Antibody Fv designs against DksA

An arginine in a short loop between helices marks this site on the RNA polymerase-binding transcription factor DksA. Every structure and every effect on binding described here was computed rather than measured.

Target sequence: MEQKDLDFFREYLTQELEEIQKKGEHTLEDMSNQNAVYADPADRASHESDQAFTLRLRDRDRKLIKKIREALGRIEDGTFGICEECGEDISISRLKARPVTTLCIECKSKQEEEEQLLKP

Starting Fv: VH: QVQLVQSGAEVKKPGASVKVSCKASGYTYLAGTIHWVRQAPGQGLEWIGYILTGFGETYYNQKFKNRVTMTRDTSTSTAYMELSRLRSEDTAVYYCAREDPDEDNDFFGNTIWGQGTTLTVSS VL: DIQMTQSPSSLSASVGDRVTITCKASQSVREEGVNWLNWYQQKPGKAPKLLIYAASRLQSGVPSRFSGSGSGTDFTLTISPVQAEDFATYYCQQRNDESVTFGAGTKLELK

Predicted starting complex, target first:
Amino acid sequence: MEQKDLDFFREYLTQELEEIQKKGEHTLEDMSNQNAVYADPADRASHESDQAFTLRLRDRDRKLIKKIREALGRIEDGTFGICEECGEDISISRLKARPVTTLCIECKSKQEEEEQLLKP
Amino acid sequence: QVQLVQSGAEVKKPGASVKVSCKASGYTYLAGTIHWVRQAPGQGLEWIGYILTGFGETYYNQKFKNRVTMTRDTSTSTAYMELSRLRSEDTAVYYCAREDPDEDNDFFGNTIWGQGTTLTVSS
Amino acid sequence: DIQMTQSPSSLSASVGDRVTITCKASQSVREEGVNWLNWYQQKPGKAPKLLIYAASRLQSGVPSRFSGSGSGTDFTLTISPVQAEDFATYYCQQRNDESVTFGAGTKLELK
Repeated sequence: MEQKDLDFFREYLTQELEEIQKKGEHTLEDMSNQNAVYADPADRASHESDQAFTLRLRDRDRKLIKKIREALGRIEDGTFGICEECGEDISISRLKARPVTTLCIECKSKQEEEEQLLKP
Repeated sequence: QVQLVQSGAEVKKPGASVKVSCKASGYTYLAGTIHWVRQAPGQGLEWIGYILTGFGETYYNQKFKNRVTMTRDTSTSTAYMELSRLRSEDTAVYYCAREDPDEDNDFFGNTIWGQGTTLTVSS
Repeated sequence: DIQMTQSPSSLSASVGDRVTITCKASQSVREEGVNWLNWYQQKPGKAPKLLIYAASRLQSGVPSRFSGSGSGTDFTLTISPVQAEDFATYYCQQRNDESVTFGAGTKLELK
């Protein structure tokens, strides 16, 4: 992988990491401000349901932040774009669409096939 | 759940231009691919092109290459397709479709479509 | 560009039937060990819905009565048994990094 491509991915992933973290900070502030007491039980139940949904979205963001940091680490280690399963190169087009992936398309396809076979 | 919401119906005269928007509703606008596909009345699906939302690179069907421009605004999670020099043959429903880069899914297995934007081009 | 020839253009079936729809590419759609071939269902006035990706892989939430097979240039979508909600138009689609091509569609109608 050329250095210009690695620099592109580093800049992109760094920017996306900052945007996700910025949105996470806003979400925590909103949830803290929404701890107001609700007199109507129907309003309270609706508010609690909205907060539960927001927390699930935040958990997804935390997992994505971890994946982005791991991808940045692979850029520094010189292993970015190398399939963890077979050791072959991951295509640039795949990485542009899915920059945190660790598997080439063939290995990812095999993994998904195996997961479908394990379903009851 | 990410949803794609497109701008409303358009009526245009031949020779005009149209710009259709496609907003991803969700809390992050990550790397991914937005395709634009149209369907003329009673006809099949026709691919116009795609844009990589993170990098802004575009790939156009040669049929449209000289008349289409795809852009995006990452701060609003919105993709745009502009089609110029409209003809009556451009009358169609225009769809956006996102290939969501969810790592736990296949590279193509999580395609989400907008509701469609009807364009009518008539004199 | 890869051309996709889909057949038949229409067919009639009863609930409970087994139907097959074929799709032929003008050149192989197999790259990097994967057949880059999808199947979509579209009902009138609705956006297309992905059924099958990578030729044979069932999209989440799609019933197992849908199946895809084939490799390289020749592909088949099978619906068995056909249900009332399956009457729709079906499209095959190839894609690569630079282009996407749809078949002309197959309309499945209630007999």

Binder residues carry H: or L: for the heavy or light chain, and target residues have no prefix. Numbering is sequential along each chain and follows no antibody scheme. Each mutant was made from the working design, the best one up to that point.

The first mutant was H:Leu30Val/H:Asn105Asp/L:Gly33Lys, in CDR-H1, CDR-H3 and CDR-L1. The starting Fv could not be placed reliably on DksA, so the old residues had no assignable contacts. The mutant was a weaker predicted hit. It also lacked a dependable pose, which left the decline unexplained.

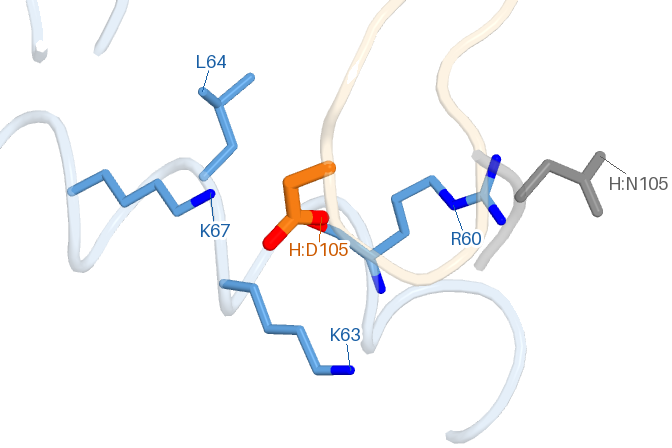
H:Asn105Asp near Arg60, Lys63, Leu64 and Lys67, with the old binder overlaid on the new pose, the old side chain gray, the new one orange and target residues blue. Dashes in these pictures mark polar contacts in a single prediction; the discussion ignores those that don't recur across predictions.

H:Leu30Asn/H:Ala31Arg/H:Phe107Leu made CDR-H1 more polar and removed a ring from CDR-H3, again with no known starting contacts. For this mutant, predicted binding was lower. No trustworthy pose emerged to suggest why.

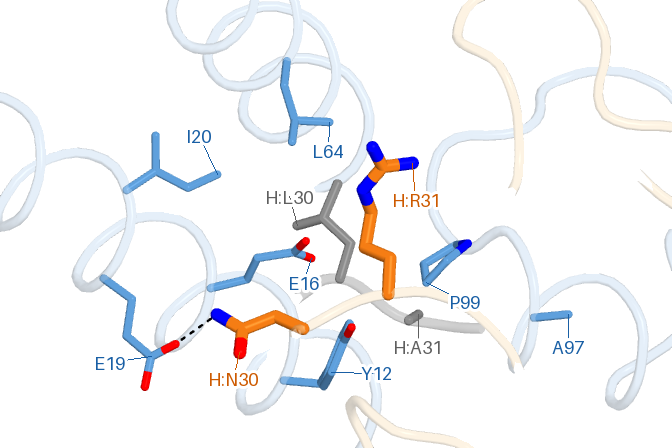
H:Leu30Asn/H:Ala31Arg with Tyr12, Glu16, Leu64 and Pro99.

H:Asp100Leu/L:Asp97Leu replaced an acid with a hydrophobic side chain in each CDR3 of the unplaced starting Fv. Per the model, the pair probably impaired recognition of DksA. The pose remained uncertain, and the starting sequence stayed the working design.

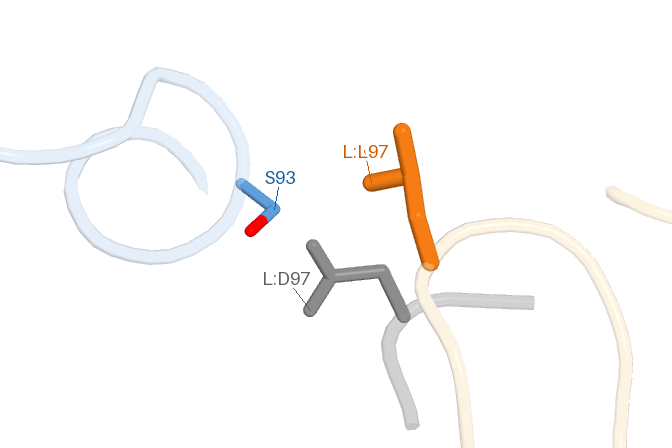
L:Asp97Leu beside Ser93.

L:Arg95Gln/L:Asp97Glu removed a positive charge from CDR-L3 and lengthened a nearby acid. Placed in the working design, the pair shifted predicted binding favorably and was kept. The Fv now had a credible pose, in which L:Glu97 lay against Ser93 and hydrogen-bonded to it, while L:Gln95 made no lasting contact. The longer acid may have reached the serine more easily, or losing the arginine may have suited a patch rich in basic residues.

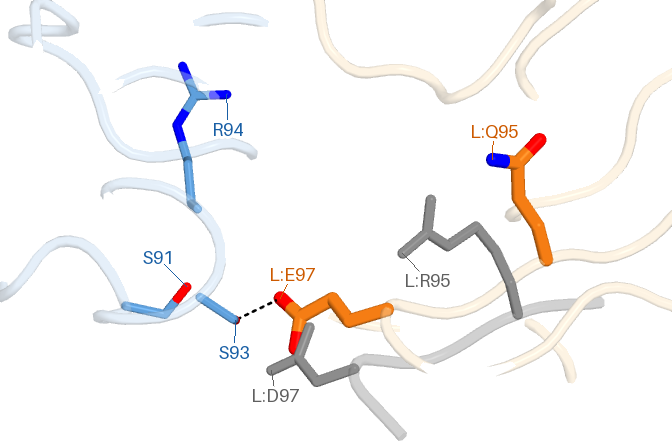
L:Arg95Gln/L:Asp97Glu with Ser91, Ser93 and Arg94.

H:Asn105Gln/H:Phe108Gly altered CDR-H3, where the asparagine had a backbone hydrogen bond with Arg98 and the phenylalanine had no consistent target partner. The pair pushed computed binding upward and was carried forward. H:Gln105 kept the bond, and H:Gly108 stayed off the target. Elsewhere, L:Arg57 gained a salt bridge with Glu112, while hydrogen bonds from H:Thr28 to Asp61 and L:Tyr53 to Glu112 disappeared. The benefit was probably indirect, perhaps through a change in loop shape.

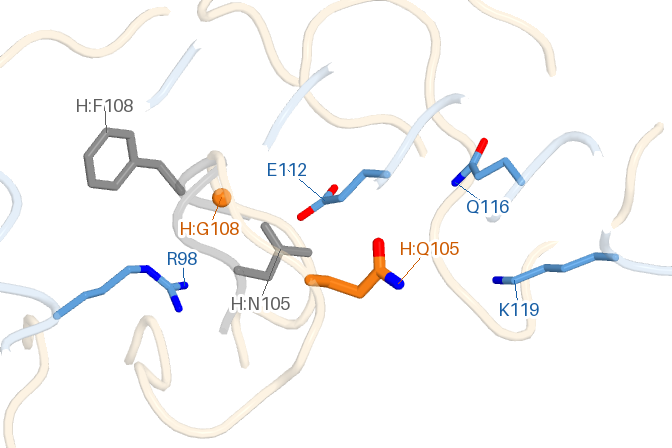
H:Asn105Gln/H:Phe108Gly with Arg98, Glu112, Gln116 and Lys119.

Next came H:Gln105Asn/H:Phe107Leu. The glutamine held the backbone bond with Arg98, and the phenylalanine rested on Ile105, Lys108, Ser109 and Glu112 along one helix. Modelled binding was diminished by the pair. H:Asn105 only grazed Arg98, and H:Leu107 reached just Ser109 and Glu112. L:Arg57 also lost its packing against Ser109. These losses apparently outweighed the gains, which included a salt bridge from H:Asp104 to Lys108.

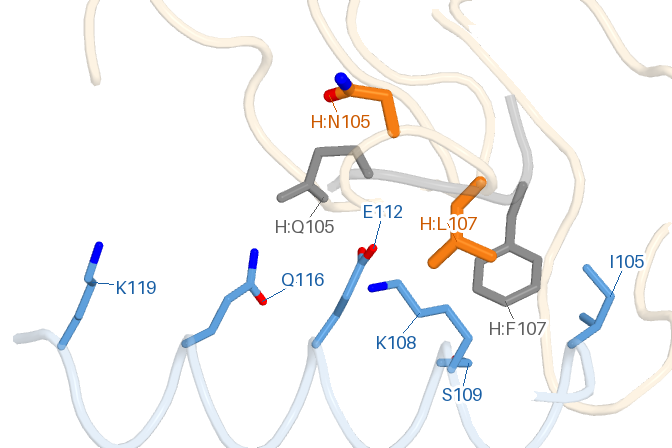
H:Gln105Asn/H:Phe107Leu with Ile105, Lys108, Ser109 and Glu112.

H:Gly26Ile/H:Asp106Gly changed a CDR-H1 glycine that brushed Arg60 and a CDR-H3 aspartate that formed salt bridges with Arg94 and Arg98. The aspartate also lay against Arg98 and Lys108 and had a backbone hydrogen bond with Glu112. This Fv was a far weaker predicted hit than the working design, and it could no longer be placed reliably. Removing an acid paired with both arginines was the likelier cause, although the isoleucine was not tested alone.

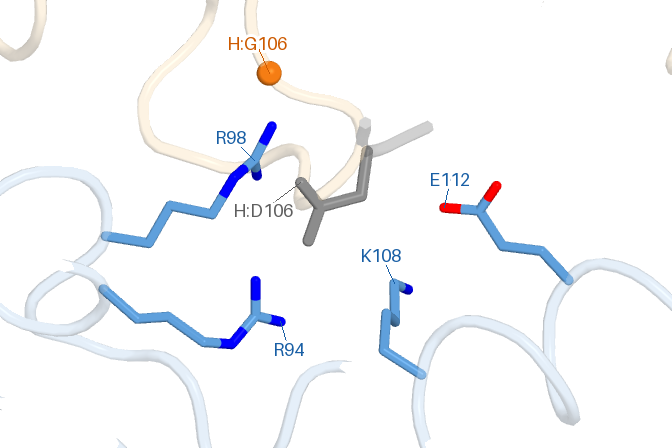
H:Asp106Gly overlaid on the earlier pose, with Arg94, Arg98, Lys108 and Glu112.

H:Ile34Val/H:Glu57Asp shortened a CDR-H1 residue with no regular target contact and a CDR-H2 acid that both leaned on Lys96 and formed a salt bridge with it. For this pair, predicted binding was higher, and both edits were kept. H:Asp57 retained the salt bridge without the packing, and H:Val34 stayed out of the interface. A shorter acid might hold the lysine at less cost in flexibility, but the contacts did not clearly explain the gain.

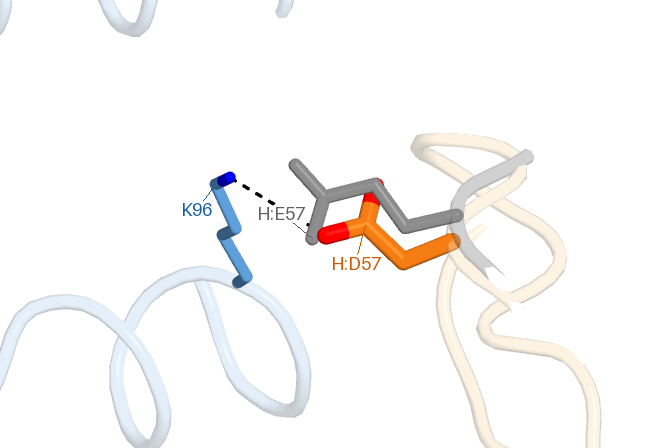
H:Glu57Asp beside Lys96.

H:Tyr29Phe/H:Phe107Leu took the hydroxyl from a CDR-H1 tyrosine touching Glu16 and Leu64, and again replaced the ring lying on Ile105, Lys108, Ser109 and Glu112. According to the model, recognition was probably left intact, and the working design was unchanged. H:Phe29 lost its hold on the target, but this time H:Leu107 kept all the ring's partners. A new salt bridge from H:Asp102 to Arg60 may have offset the loss of backbone hydrogen bonds between CDR-H3 and Arg98 and Glu112.

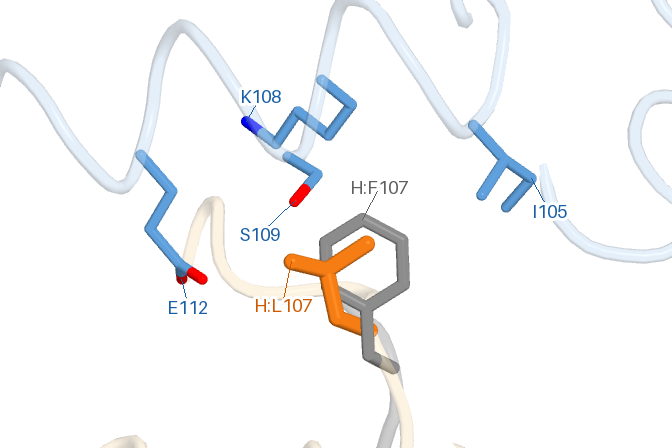
H:Phe107Leu with Ile105, Lys108, Ser109 and Glu112.

L:Glu32Ala/L:Arg57His changed a CDR-L1 acid resting on Ile105 and a CDR-L2 arginine that packed and hydrogen-bonded with Ser109 and formed a salt bridge with Glu112. Put into the working design, the pair shifted computed binding unfavorably. L:Ala32 still touched Ile105, whereas L:His57 met only Gln116. Histidine, shorter and mostly uncharged, was probably a poor substitute beside this acidic stretch of helix.

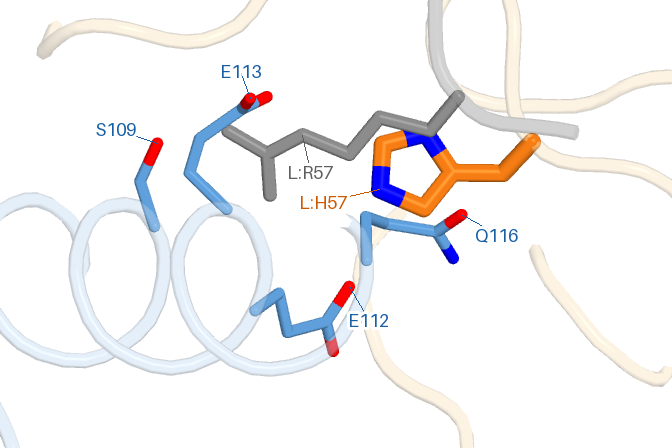
L:Arg57His with Ser109, Glu112, Glu113 and Gln116.

H:Thr28Leu/L:Glu32Leu replaced a CDR-H1 threonine, by then hydrogen-bonded to Asp61 again, and the same acid on Ile105. The pair pushed predicted binding downward. H:Leu28 lay against Lys23 instead, L:Leu32 stayed on Ile105, and H:Tyr29 picked up Pro99. The lost hydrogen bond may have mattered. So may the charge of L:Glu32, though its contact survived the substitution.

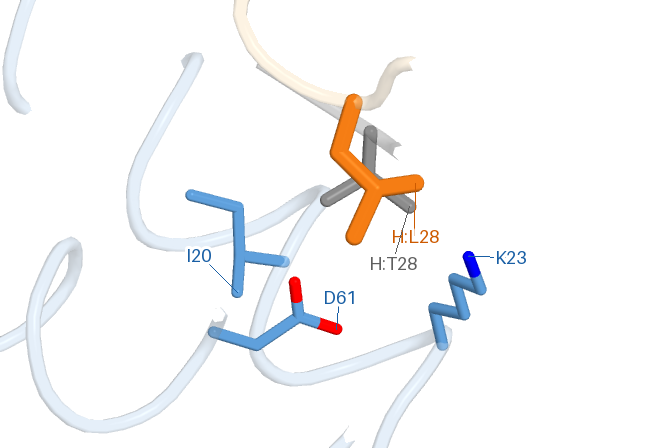
H:Thr28Leu with Ile20, Lys23 and Asp61.

H:Tyr29Phe/L:Val34Trp was examined next. The tyrosine touched Glu16 and Leu64, and the CDR-L1 valine sat against Ile105. Modelled binding was greatly diminished, and no reliable pose remained. Since H:Tyr29Phe had been tolerated in another combination, suspicion fell on the tryptophan, which was plausibly too large for the space beside Ile105.

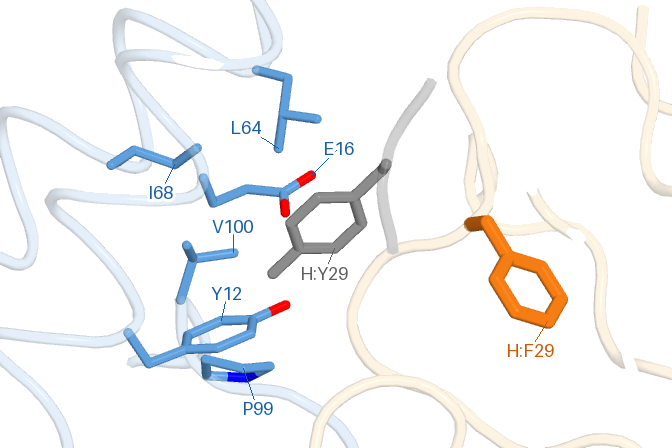
H:Tyr29Phe overlaid on the earlier pose, with Tyr12, Glu16, Leu64 and Pro99.

H:Gly26Met/H:Thr33Ile/L:Val100Ala enlarged two CDR-H1 residues and trimmed one in CDR-L3. The glycine then had a backbone hydrogen bond with Arg60, the threonine skimmed Ala97, and the valine had no stable target contact. This Fv was a stronger predicted hit and became the working design. H:Met26 settled on Phe53 and Leu57, H:Ile33 packed against Ala97, and L:Ala100 remained uninvolved. H:Tyr27 gained contact with Lys23 and H:Leu52 with Lys96, while backbone bonding to Arg98 passed from H:Asp100 and H:Pro101 to H:Glu103. Better coverage of nonpolar surface was the likely reason, though no single edit could be credited.

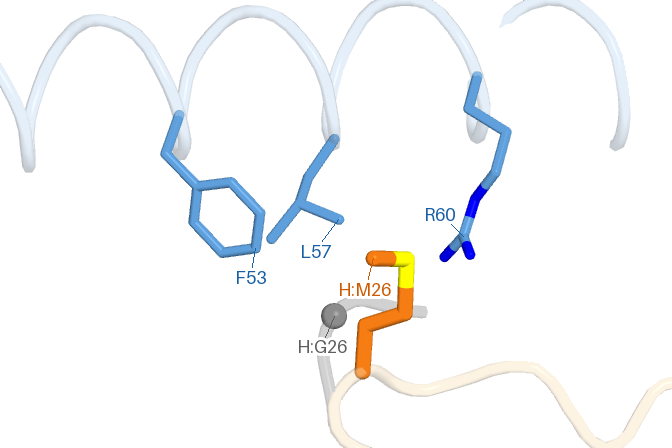
H:Gly26Met with Phe53, Leu57 and Arg60.

H:Met26Gly/H:Leu30Phe/L:Glu32Ser removed the methionine from Phe53 and Leu57, enlarged a leucine touching Glu16 and Leu64, and replaced the acid on Ile105. For this mutant, predicted binding was steady, and it was not adopted. H:Gly26 scarcely reached the methionine's partners, and L:Ser32 stayed on Ile105. H:Phe30 spread across Tyr12, Leu13, Glu16, Leu64, Ile68, Pro99 and Val100, while H:Tyr27 let go of Lys23 and H:Phe55 of Pro99. Filling that largely hydrophobic pocket may have compensated for the packing lost elsewhere.

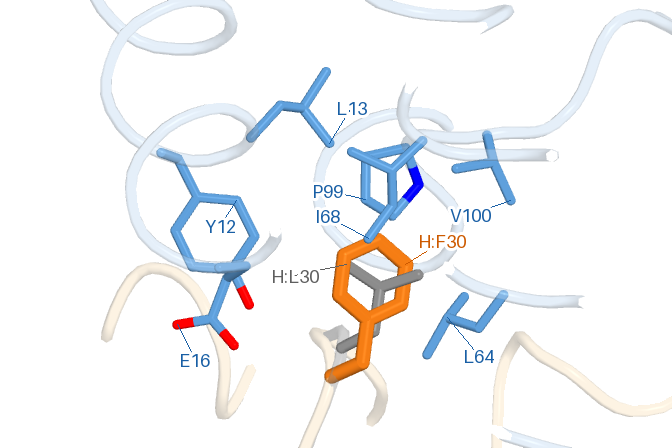
H:Leu30Phe with Tyr12, Leu13, Glu16, Leu64, Ile68, Pro99 and Val100.

H:Asp104His/H:Phe107Asp changed the CDR-H3 residues facing the Lys108 helix. The aspartate had a salt bridge and a backbone hydrogen bond with Lys108, though it sat near the like-charged Glu115. The phenylalanine still covered Ile105, Lys108, Ser109 and Glu112. Per the model, the pair probably impaired recognition severely, and the pose became uncertain. Losing the salt bridge and putting a carboxylate in place of a ring next to Glu112 could both have contributed.

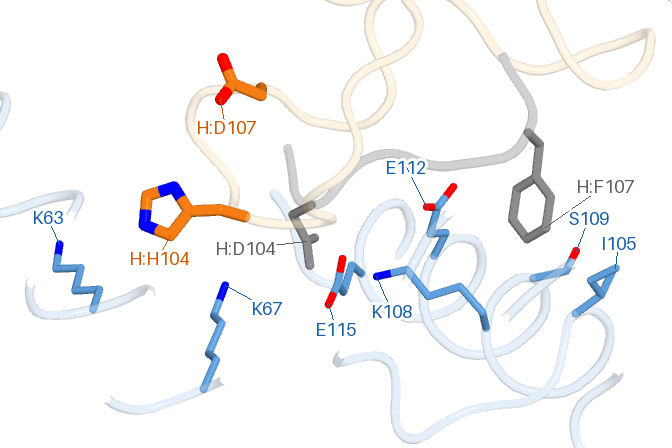
H:Asp104His/H:Phe107Asp overlaid on the earlier pose, with Ile105, Lys108, Ser109, Glu112 and Glu115.

H:Tyr29Phe/H:Asp57Glu/H:Phe107Leu changed a tyrosine now only glancing off Tyr12 and Glu16, the acid paired with Lys96, and that same helix-covering ring. In the working design, these edits shifted predicted binding unfavorably. H:Phe29 had no persistent contact, H:Glu57 kept the salt bridge, and H:Leu107 lost Lys108. Arg98 gained a salt bridge from H:Glu99 but lost contact with H:Pro101 and its backbone bond with H:Glu103. The edits at H:29 and H:107 had been neutral together, which hinted at a preference for aspartate at H:57, but the working design had changed since then.

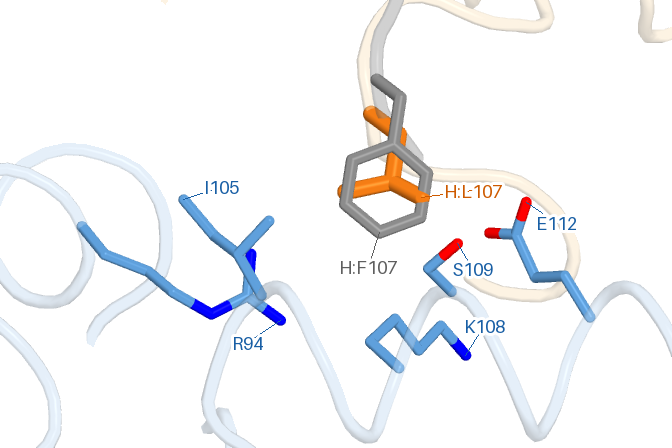
H:Phe107Leu with Arg94, Ile105, Lys108, Ser109 and Glu112.

The best design overall carried H:Gly26Met/H:Thr33Ile/H:Ile34Val/H:Glu57Asp/H:Asn105Gln/H:Phe108Gly and L:Arg95Gln/L:Asp97Glu/L:Val100Ala. It had a confidently modelled interface and was predicted to bind far better than the start.

Final Fv: VH: QVQLVQSGAEVKKPGASVKVSCKASMYTYLAGIVHWVRQAPGQGLEWIGYILTGFGDTYYNQKFKNRVTMTRDTSTSTAYMELSRLRSEDTAVYYCAREDPDEDQDFGGNTIWGQGTTLTVSS VL: DIQMTQSPSSLSASVGDRVTITCKASQSVREEGVNWLNWYQQKPGKAPKLLIYAASRLQSGVPSRFSGSGSGTDFTLTISPVQAEDFATYYCQQQNEESATFGAGTKLELK

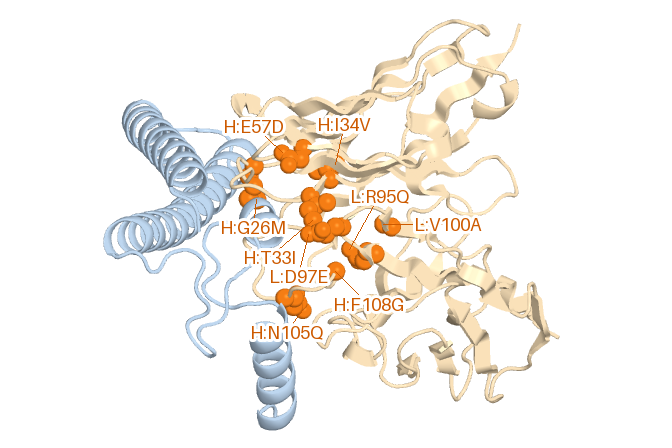
The whole final complex, with DksA pale blue, the Fv pale orange and side chains that differ from the start as orange spheres.

The predictions favored acids facing the target's basic residues: H:Asp106 with Arg94 and Arg98, H:Asp104 with Lys108, and H:Asp57 with Lys96. On the acidic side they favored a long cation, L:Arg57, reaching Glu112 and Glu113. L:Glu97 added a hydrogen bond to Ser93.

Around those charges they favored fitted hydrophobic packing. H:Phe107 lay along the helix from Ile105 to Glu112, where leucine was an inconsistent substitute, and the compact L:Val34 joined L:Trp36 on Ile105. H:Met26 covered Phe53 and Leu57, and H:Ile33 and H:Leu52 covered Ala97. The rings of H:Tyr27 and H:Phe55 lay on the N-terminal helix, though neither was varied. H:30 had room for phenylalanine, which was never tried alongside H:Met26.

The predictions argued against stripping the CDR-H3 acids, placing a charge at H:107, shortening and neutralizing L:Arg57, or adding bulk at L:34. Every mutant combined edits, so each of these single-position preferences remains an inference.